User: The target is a toxin from Verrucomicrobiales, possibly a single domain of it: MTFRLSHAALEDLQSIDDYTVQTWDAEQADRYLAMIWATFERIAKHPTRWRIRADLHQDCRICFSGRHAILYRLQDGAIEIARVLHDAMDFPVHASDLFQGHE

The starting binder is a nanobody: DVQLQESGGGLVQAGGSLRLSCAASGSSPSFFKLGWWRQAPGKEREFVARITILGTPYLADSVKGRFTISIDSAENTLALQMNRLKPEDTAVYYCFARDYRAYWGQGTQVTVSS

Co-folded model of the target and the binder:
Amino acid sequence: MTFRLSHAALEDLQSIDDYTVQTWDAEQADRYLAMIWATFERIAKHPTRWRIRADLHQDCRICFSGRHAILYRLQDGAIEIARVLHDAMDFPVHASDLFQGHE
Amino acid sequence: DVQLQESGGGLVQAGGSLRLSCAASGSSPSFFKLGWWRQAPGKEREFVARITILGTPYLADSVKGRFTISIDSAENTLALQMNRLKPEDTAVYYCFARDYRAYWGQGTQVTVSS
Repeated sequence: MTFRLSHAALEDLQSIDDYTVQTWDAEQADRYLAMIWATFERIAKHPTRWRIRADLHQDCRICFSGRHAILYRLQDGAIEIARVLHDAMDFPVHASDLFQGHE
Repeated sequence: DVQLQESGGGLVQAGGSLRLSCAASGSSPSFFKLGWWRQAPGKEREFVARITILGTPYLADSVKGRFTISIDSAENTLALQMNRLKPEDTAVYYCFARDYRAYWGQGTQVTVSS
């Protein structure tokens, strides 16, 4: 199954890369990003394997990668990666508009 | 299959400028980030700069204020403008792109003479 990243998920990944480059170094930041991306590939292979979080959105699923939660849904035979949030975040606060509008 | 090709390297005197470019060929995935790394002889590869698909640059402290990273939308190429070059900037410069895989160019030599 194919996947796409929402604009919000791209912003989340940029923030993660910024933080990890500043906190560690560019090589470690790239390895961490590669781990998250590999998890996107696993979701694409097993789209229904991970837990439903209907409290966030009725179509929402969650998969963890490192210290981050990947919030995604299945839509029209594809996967939408909606958010990539740090596991310490309050998911309802940061994910209130997960799947708002699509073209 | 993606291949990255750098251009614009060469010899320049200290205080001078060079502009590096990187073009992708083959299959053209959407890359999350593009960037530049460099390696001087006998040293480990060093991060220089990256820019994400959202257009946000990040530069290493050693080159801030002297180097600028950008995407040329007309040419669909990654660029590194290098100003006020120092002998310490002498290295092979590698273009880098990231989606789920890392893609590296073959490198272009930059030599800054005093």

Where do they meet?

Expert: On a helical face of the toxin, where hydrophobic Leu10, Leu13, Leu33 and Trp37 lie alongside polar Gln14 and acidic Asp17, Asp18, Glu27 and Asp30. All structures and binding effects here are computed predictions, not measurements. Numbering runs sequentially along each chain, without an antibody scheme, and every replacement is in the binder.

User: The first candidate is Lys33Ile+Arg98Asp. Lys33 in CDR1 forms salt bridges with target Asp17 and Asp30 and touches Leu33, while Arg98 in CDR3 also pairs with Asp30. Does this raise, lower or preserve binding?

Expert: It lowers predicted binding sharply, leaving no reliable placement for the binder. Removing positive charges and adding a negative one probably suits this acidic patch poorly.

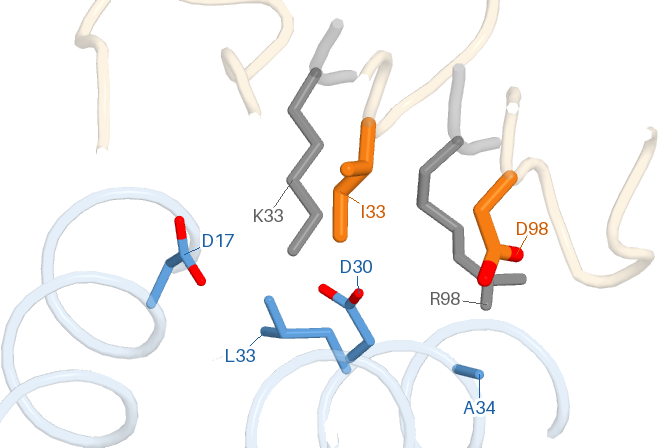
Lys33Ile+Arg98Asp near target Asp17, Asp30 and Leu33, with old side chains gray, new ones orange and target residues blue. Throughout, dashed lines are the polar contacts of just the one model drawn; the text follows the consensus of the predictions, so the two can differ.

User: In CDR2, Leu54 rests against target Leu10, Glu11 and Gln14, and Thr56 hydrogen-bonds to Gln14. Is Leu54Arg+Thr56Val likely to make the binder stickier?

Expert: No, likely far less sticky, and the binding geometry becomes uncertain. Arginine may fit badly against Leu10, and valine lacks threonine's hydroxyl, but their effects cannot be separated here.

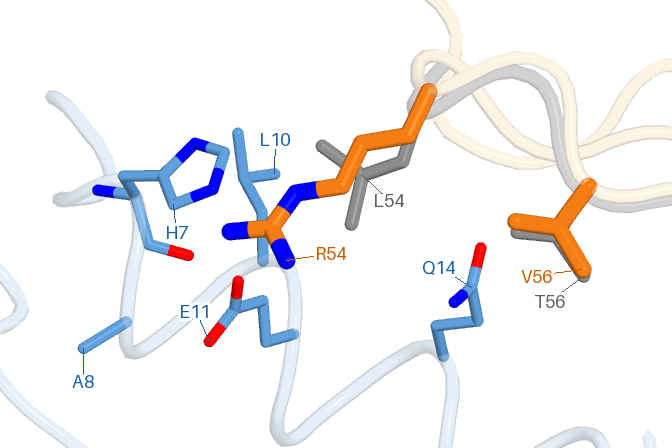
Leu54Arg+Thr56Val laid onto the earlier design's pose, near target Leu10, Glu11 and Gln14.

User: Phe32 in CDR1 nestles among target Leu10, Leu13, Gln14, Leu33 and Trp37. Arg50 in CDR2 pairs with Asp17 and Asp18. Does Phe32Trp+Arg50Glu show enhanced affinity over the incumbent, our best design so far?

Expert: No, predicted affinity is greatly diminished, with no dependable complex. The target's aspartates would probably repel glutamate, and tryptophan may crowd the hydrophobic patch.

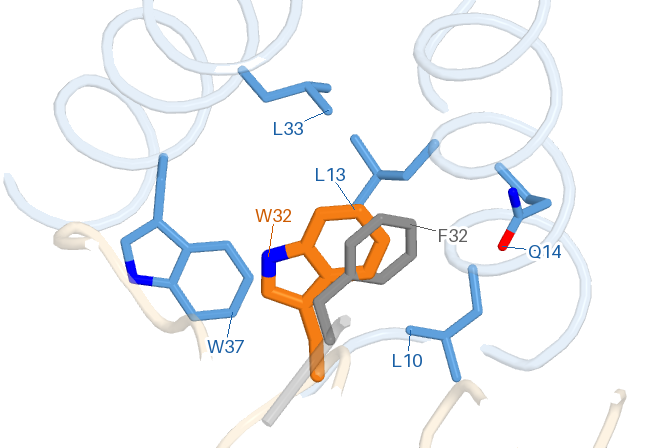
The Phe32Trp replacement among target Leu10, Leu13, Leu33 and Trp37.

User: Phe32Ala+Phe96Tyr changes that same CDR1 ring, plus a CDR3 ring lying against target Asp30. Does binding rise, fall or hold?

Expert: It falls steeply in the prediction, and no clear arrangement emerges. Alanine would leave the hydrophobic patch largely uncovered, though tyrosine's added hydroxyl could also contribute.

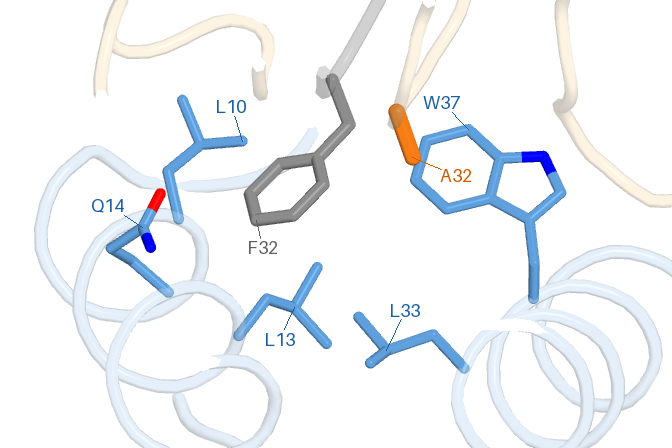
The Phe32Ala replacement among target Leu10, Leu13, Leu33 and Trp37.

User: Is Leu54Asn+Arg98Tyr likely to be stickier? It replaces the leucine beside target Leu10 and the arginine paired with Asp30.

Expert: No, likely much less sticky, with the binder's position unresolved. Giving up a hydrophobic side chain and a salt bridge together leaves either as a possible cause.

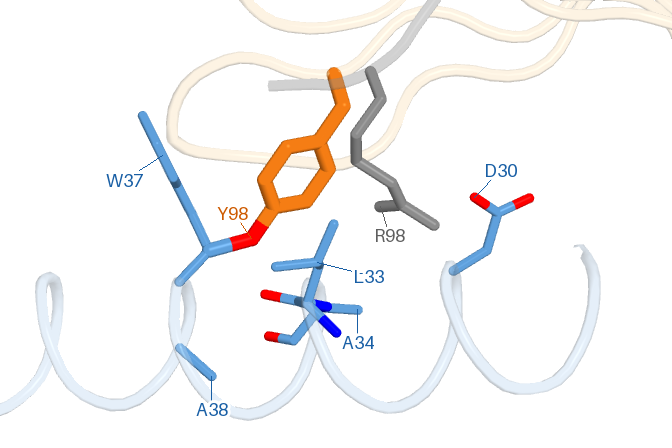
The Arg98Tyr replacement near target Asp30, Leu33 and Trp37.

User: Does Leu54Val alone, at the contact with target Leu10, Glu11 and Gln14, enhance affinity?

Expert: No, computed affinity is greatly diminished, and there is no trustworthy pose. Valine is still hydrophobic, so leucine's reach and shape appear to matter.

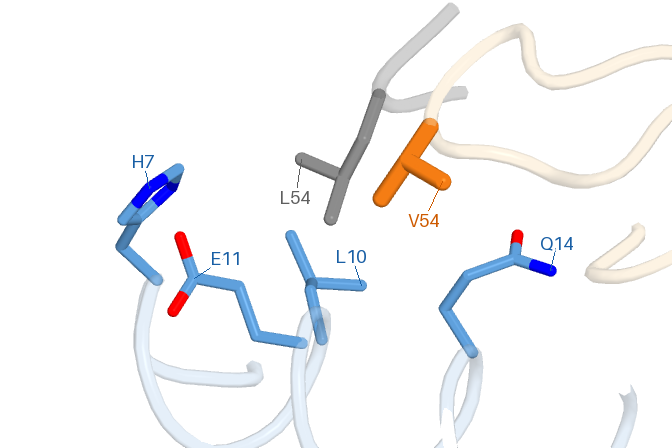
Leu54Val beside target Leu10, Glu11 and Gln14.

User: What does Arg50Asn do to binding, given the arginine's salt bridges to target Asp17 and Asp18?

Expert: It lowers predicted binding severely, without a convincing complex. Short, neutral asparagine presumably cannot stand in for a long, positive side chain between those acids.

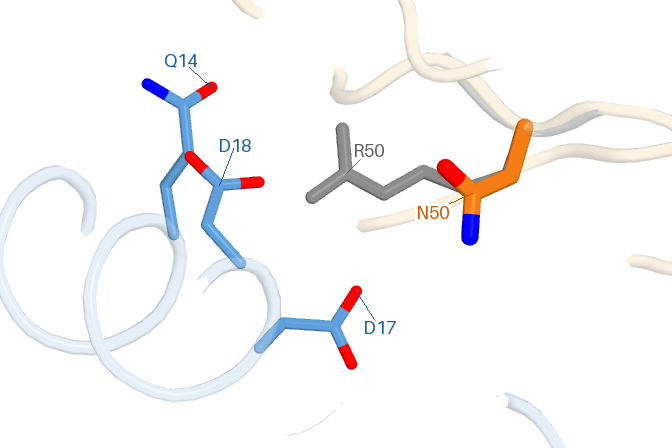
Arg50Asn laid onto the earlier design's pose, near target Gln14, Asp17 and Asp18.

User: Arg50Ile+Leu54Thr alters both that link to the target's aspartates and the contact with its Leu10. Is it likely stickier?

Expert: No, likely far less sticky, with no well-defined placement. Isoleucine has no charge and threonine is short, echoing the single replacements at these positions.

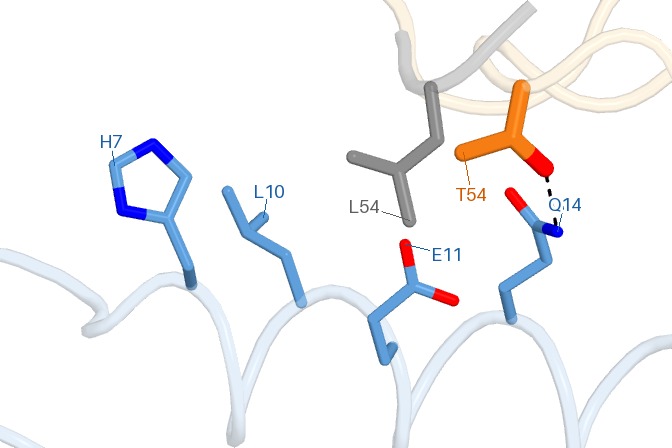
The Leu54Thr replacement beside target Leu10, Glu11 and Gln14.

User: Thr52 in CDR2 touches and hydrogen-bonds to target Gln14. Does Thr52Pro have enhanced affinity?

Expert: No, modelled affinity is much diminished, and the pose is unreliable. Proline removes the hydroxyl and constrains the backbone, which may distort the loop.

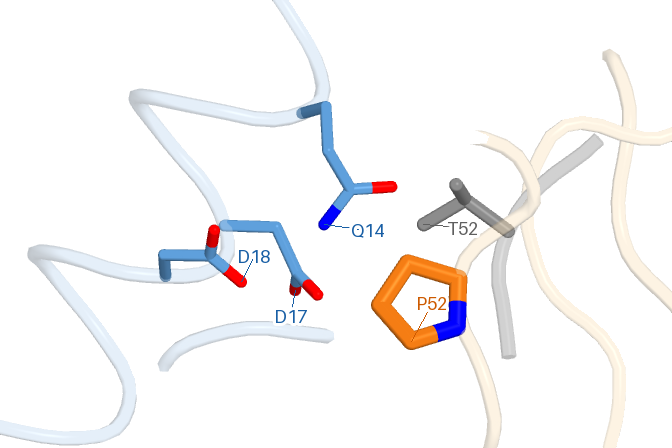
Thr52Pro near target Gln14, Asp17 and Asp18.

User: Tyr100 in CDR3 leans on target Trp37. Does Tyr100Ser raise, lower or preserve binding?

Expert: It raises predicted binding. Serine keeps the Trp37 contact and adds a hydrogen bond to target Glu41, probably because its hydroxyl sits at a more suitable distance. This candidate becomes the incumbent.

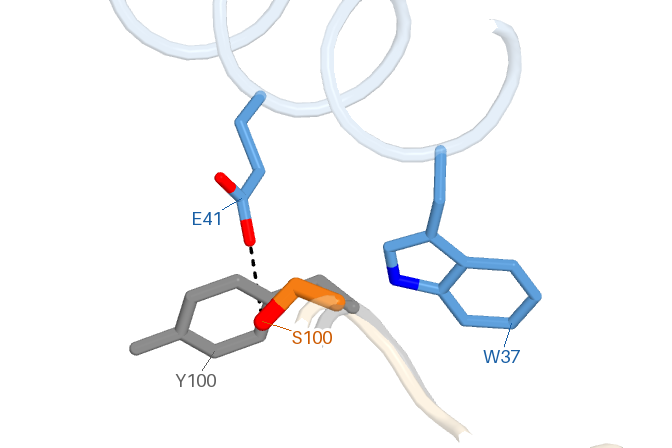
Tyr100Ser beside target Trp37 and Glu41.

User: Is Lys33Thr likely to make it stickier? The lysine contacts target Leu33 and pairs with Asp17 and Asp30.

Expert: No, likely less sticky. Threonine only grazes Asp30. Binder Arg50 gains a salt bridge to Asp30 but loses the one to Asp18, and Phe32 trades target Leu10 for Asp17. This rearrangement apparently cannot make up for lysine's charge and length.

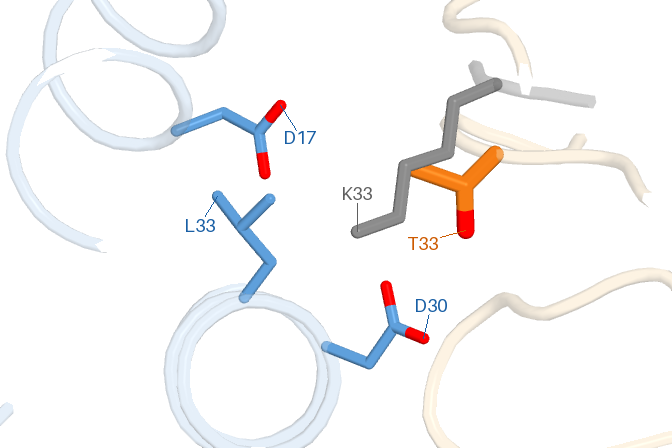
Lys33Thr near target Asp17, Asp30 and Leu33.

User: Ile53 in CDR2 just brushes target Leu10, while Leu54 sits against Leu10, Glu11 and Gln14. Does Ile53Lys+Leu54Asn improve on the incumbent's affinity?

Expert: No, predicted affinity drops greatly, leaving the geometry uncertain. Losing leucine could be enough, so this says little about lysine at 53.

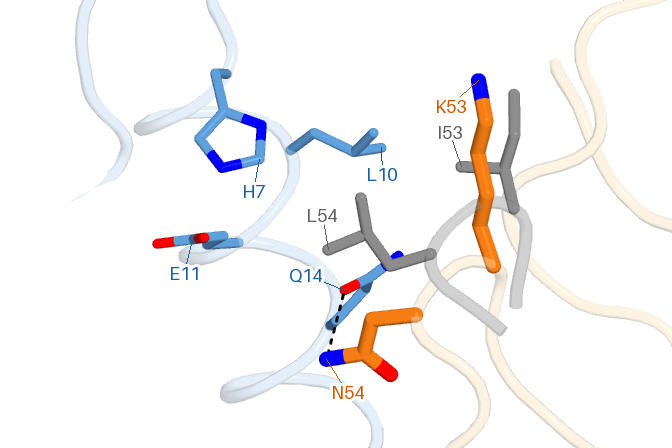
Ile53Lys+Leu54Asn near target Leu10, Glu11 and Gln14.

User: Thr56 hydrogen-bonds to target Gln14, and Ala102 in CDR3 has no lasting target contact. Which way does Thr56Val+Ala102Arg move binding?

Expert: Upward, in the prediction. Arg102 forms a salt bridge with target Asp30, while Val56 makes no consistent contact. The binder also resettles: its Ser30 reaches target Phe3 and Trp37, Phe32 leaves Leu10 and Leu13 for Asp30, and Lys33 loses its bridge to Asp17. The added charge is a plausible cause, though it is not isolated. Both replacements carry forward.

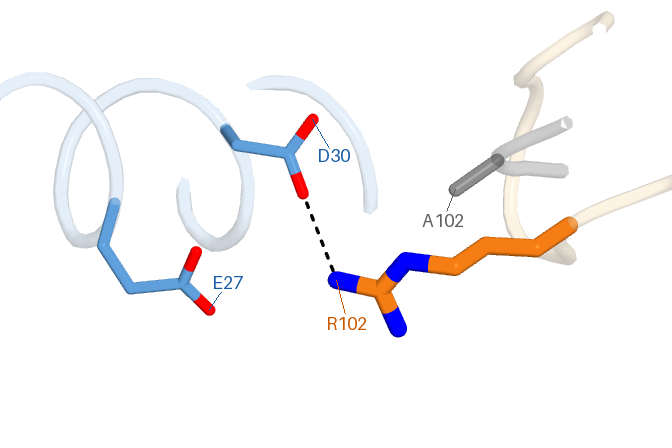
The Ala102Arg replacement near target Glu27 and Asp30.

User: Binder Ser30 in CDR1 now touches target Phe3 and makes a backbone hydrogen bond to Trp37. Is Ser30Thr likely stickier?

Expert: No, likely less sticky. Threonine keeps the hydrogen bond and leans on target Trp37 instead of Phe3. Binder Phe32 loses Asp30, and Ile53 loses Leu13 and a backbone hydrogen bond to Gln14. The extra methyl may nudge the loops out of position.

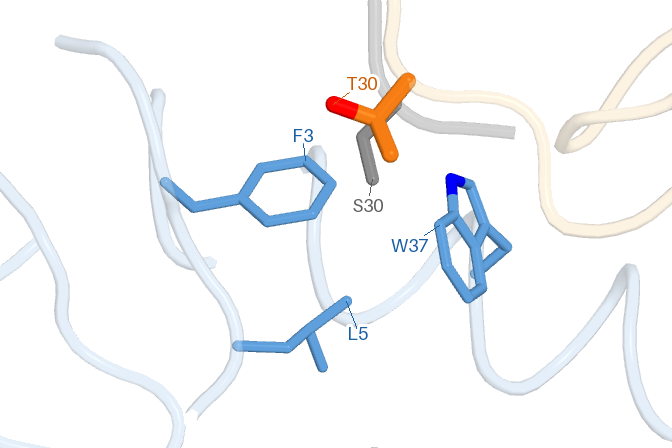
Ser30Thr near target Phe3, Leu5 and Trp37.

User: Arg98 pairs with target Asp30. Its neighbor Asp99 touches target Trp37 and lies close to Glu41. Does Arg98Val+Asp99Asn show enhanced affinity?

Expert: Yes, predicted affinity is enhanced. Val98 rests against Asp30, and Asn99 keeps the Trp37 contact. The binder moves again, its Phe32 reaching target Leu13 and Asp17 while its Ser30 leaves Phe3 and Trp37. Asparagine probably relieves repulsion from Glu41, and Arg102 may make Arg98 dispensable, but neither replacement is tested alone. This is the new incumbent.

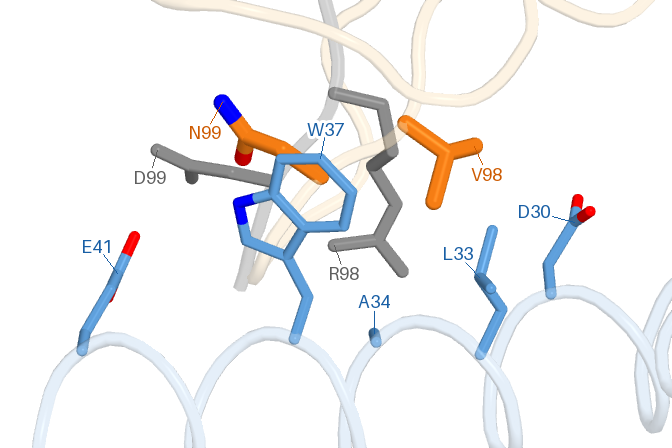
Arg98Val+Asp99Asn near target Asp30, Trp37 and Glu41.

User: Val56 now touches target Gln14, and Ser100 touches Trp37 and Ala38 while hydrogen-bonding to Glu41. Does Val56Asn+Ser100Asn raise, lower or preserve binding?

Expert: It roughly preserves predicted binding, so the incumbent stays. Asn56 adds a hydrogen bond to Gln14, and Asn100 keeps serine's contacts while lying more closely against Glu41. Both positions seem to accept a modest polar side chain, unless opposing effects cancel.

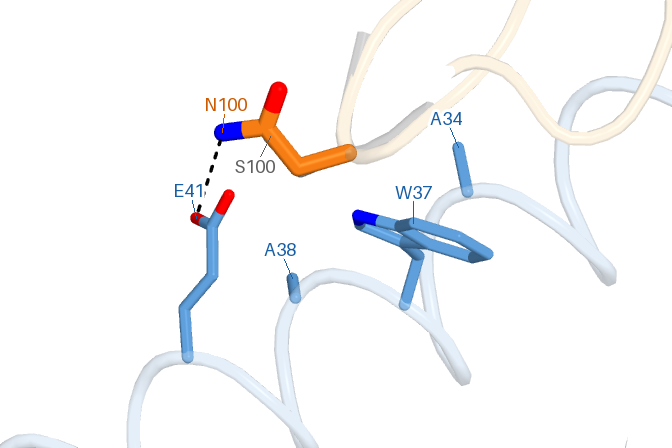
The Ser100Asn replacement near target Trp37, Ala38 and Glu41.

User: Leu54 still meets target Leu10, Glu11 and Gln14, while Phe96 now only skims Asp30. Is Leu54Phe+Phe96Pro likely stickier?

Expert: No, likely far less sticky. Phe54 keeps leucine's contacts and adds target His7, but Pro96 has no stable target contact. Binder Phe32 loses target Trp37, and Lys33 sits less closely against Asp17 and Asp30. Proline may disturb the base of CDR3, or the larger ring at 54 may displace the binder.

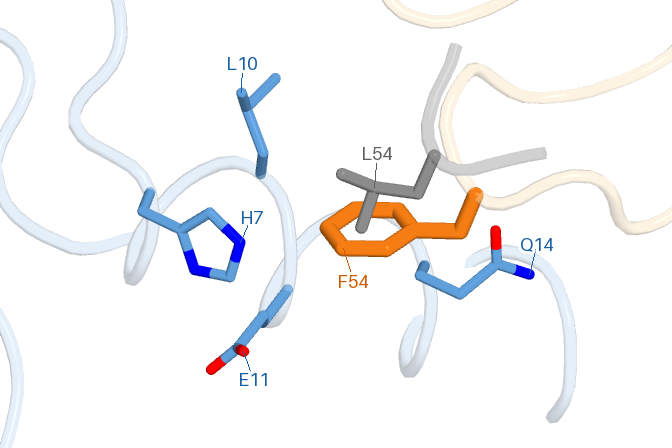
The Leu54Phe replacement beside target His7, Leu10, Glu11 and Gln14.

User: Which design is best overall?

Expert: The one carrying Thr56Val+Arg98Val+Asp99Asn+Tyr100Ser+Ala102Arg, with a confidently modelled interface and far better predicted binding than the start: DVQLQESGGGLVQAGGSLRLSCAASGSSPSFFKLGWWRQAPGKEREFVARITILGVPYLADSVKGRFTISIDSAENTLALQMNRLKPEDTAVYYCFAVNSRRYWGQGTQVTVSS

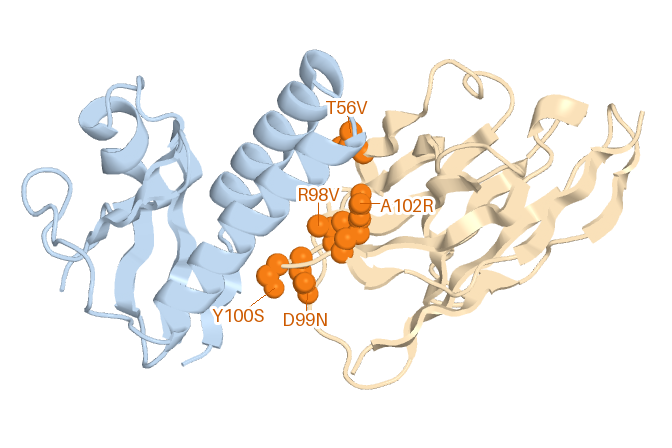
The whole final complex, with the target pale blue, the binder pale orange and side chains that differ from the start as orange spheres.

User: What does this target want from a binder?

Expert: The predictions favor long, positive side chains facing its acids: Lys33 toward target Asp17 and Asp30, Arg50 toward Asp17 and Asp18, and Arg102 toward Glu27 and Asp30. They favor leucine at 54 against target Leu10, and Thr52 hydrogen-bonded to Gln14. Phe32 covers target Leu13, Leu33 and Trp37, though it is only ever replaced alongside another residue. The binder's framework Trp37 and Phe47 meet target Ala26, and Tyr58 meets Val21 and Gln22, all untested.

Near target Trp37 and Glu41, the predictions favor neutral polar residues, with Asn99 beside a small hydrogen-bond donor at 100. Position 56 appears flexible, and 98 accepts valine in the company of Asn99 and Arg102. They argue against removing the charge at 33 or 50, placing acids beside the target's acids, shortening Leu54, putting proline at 52, or enlarging Ser30 to threonine.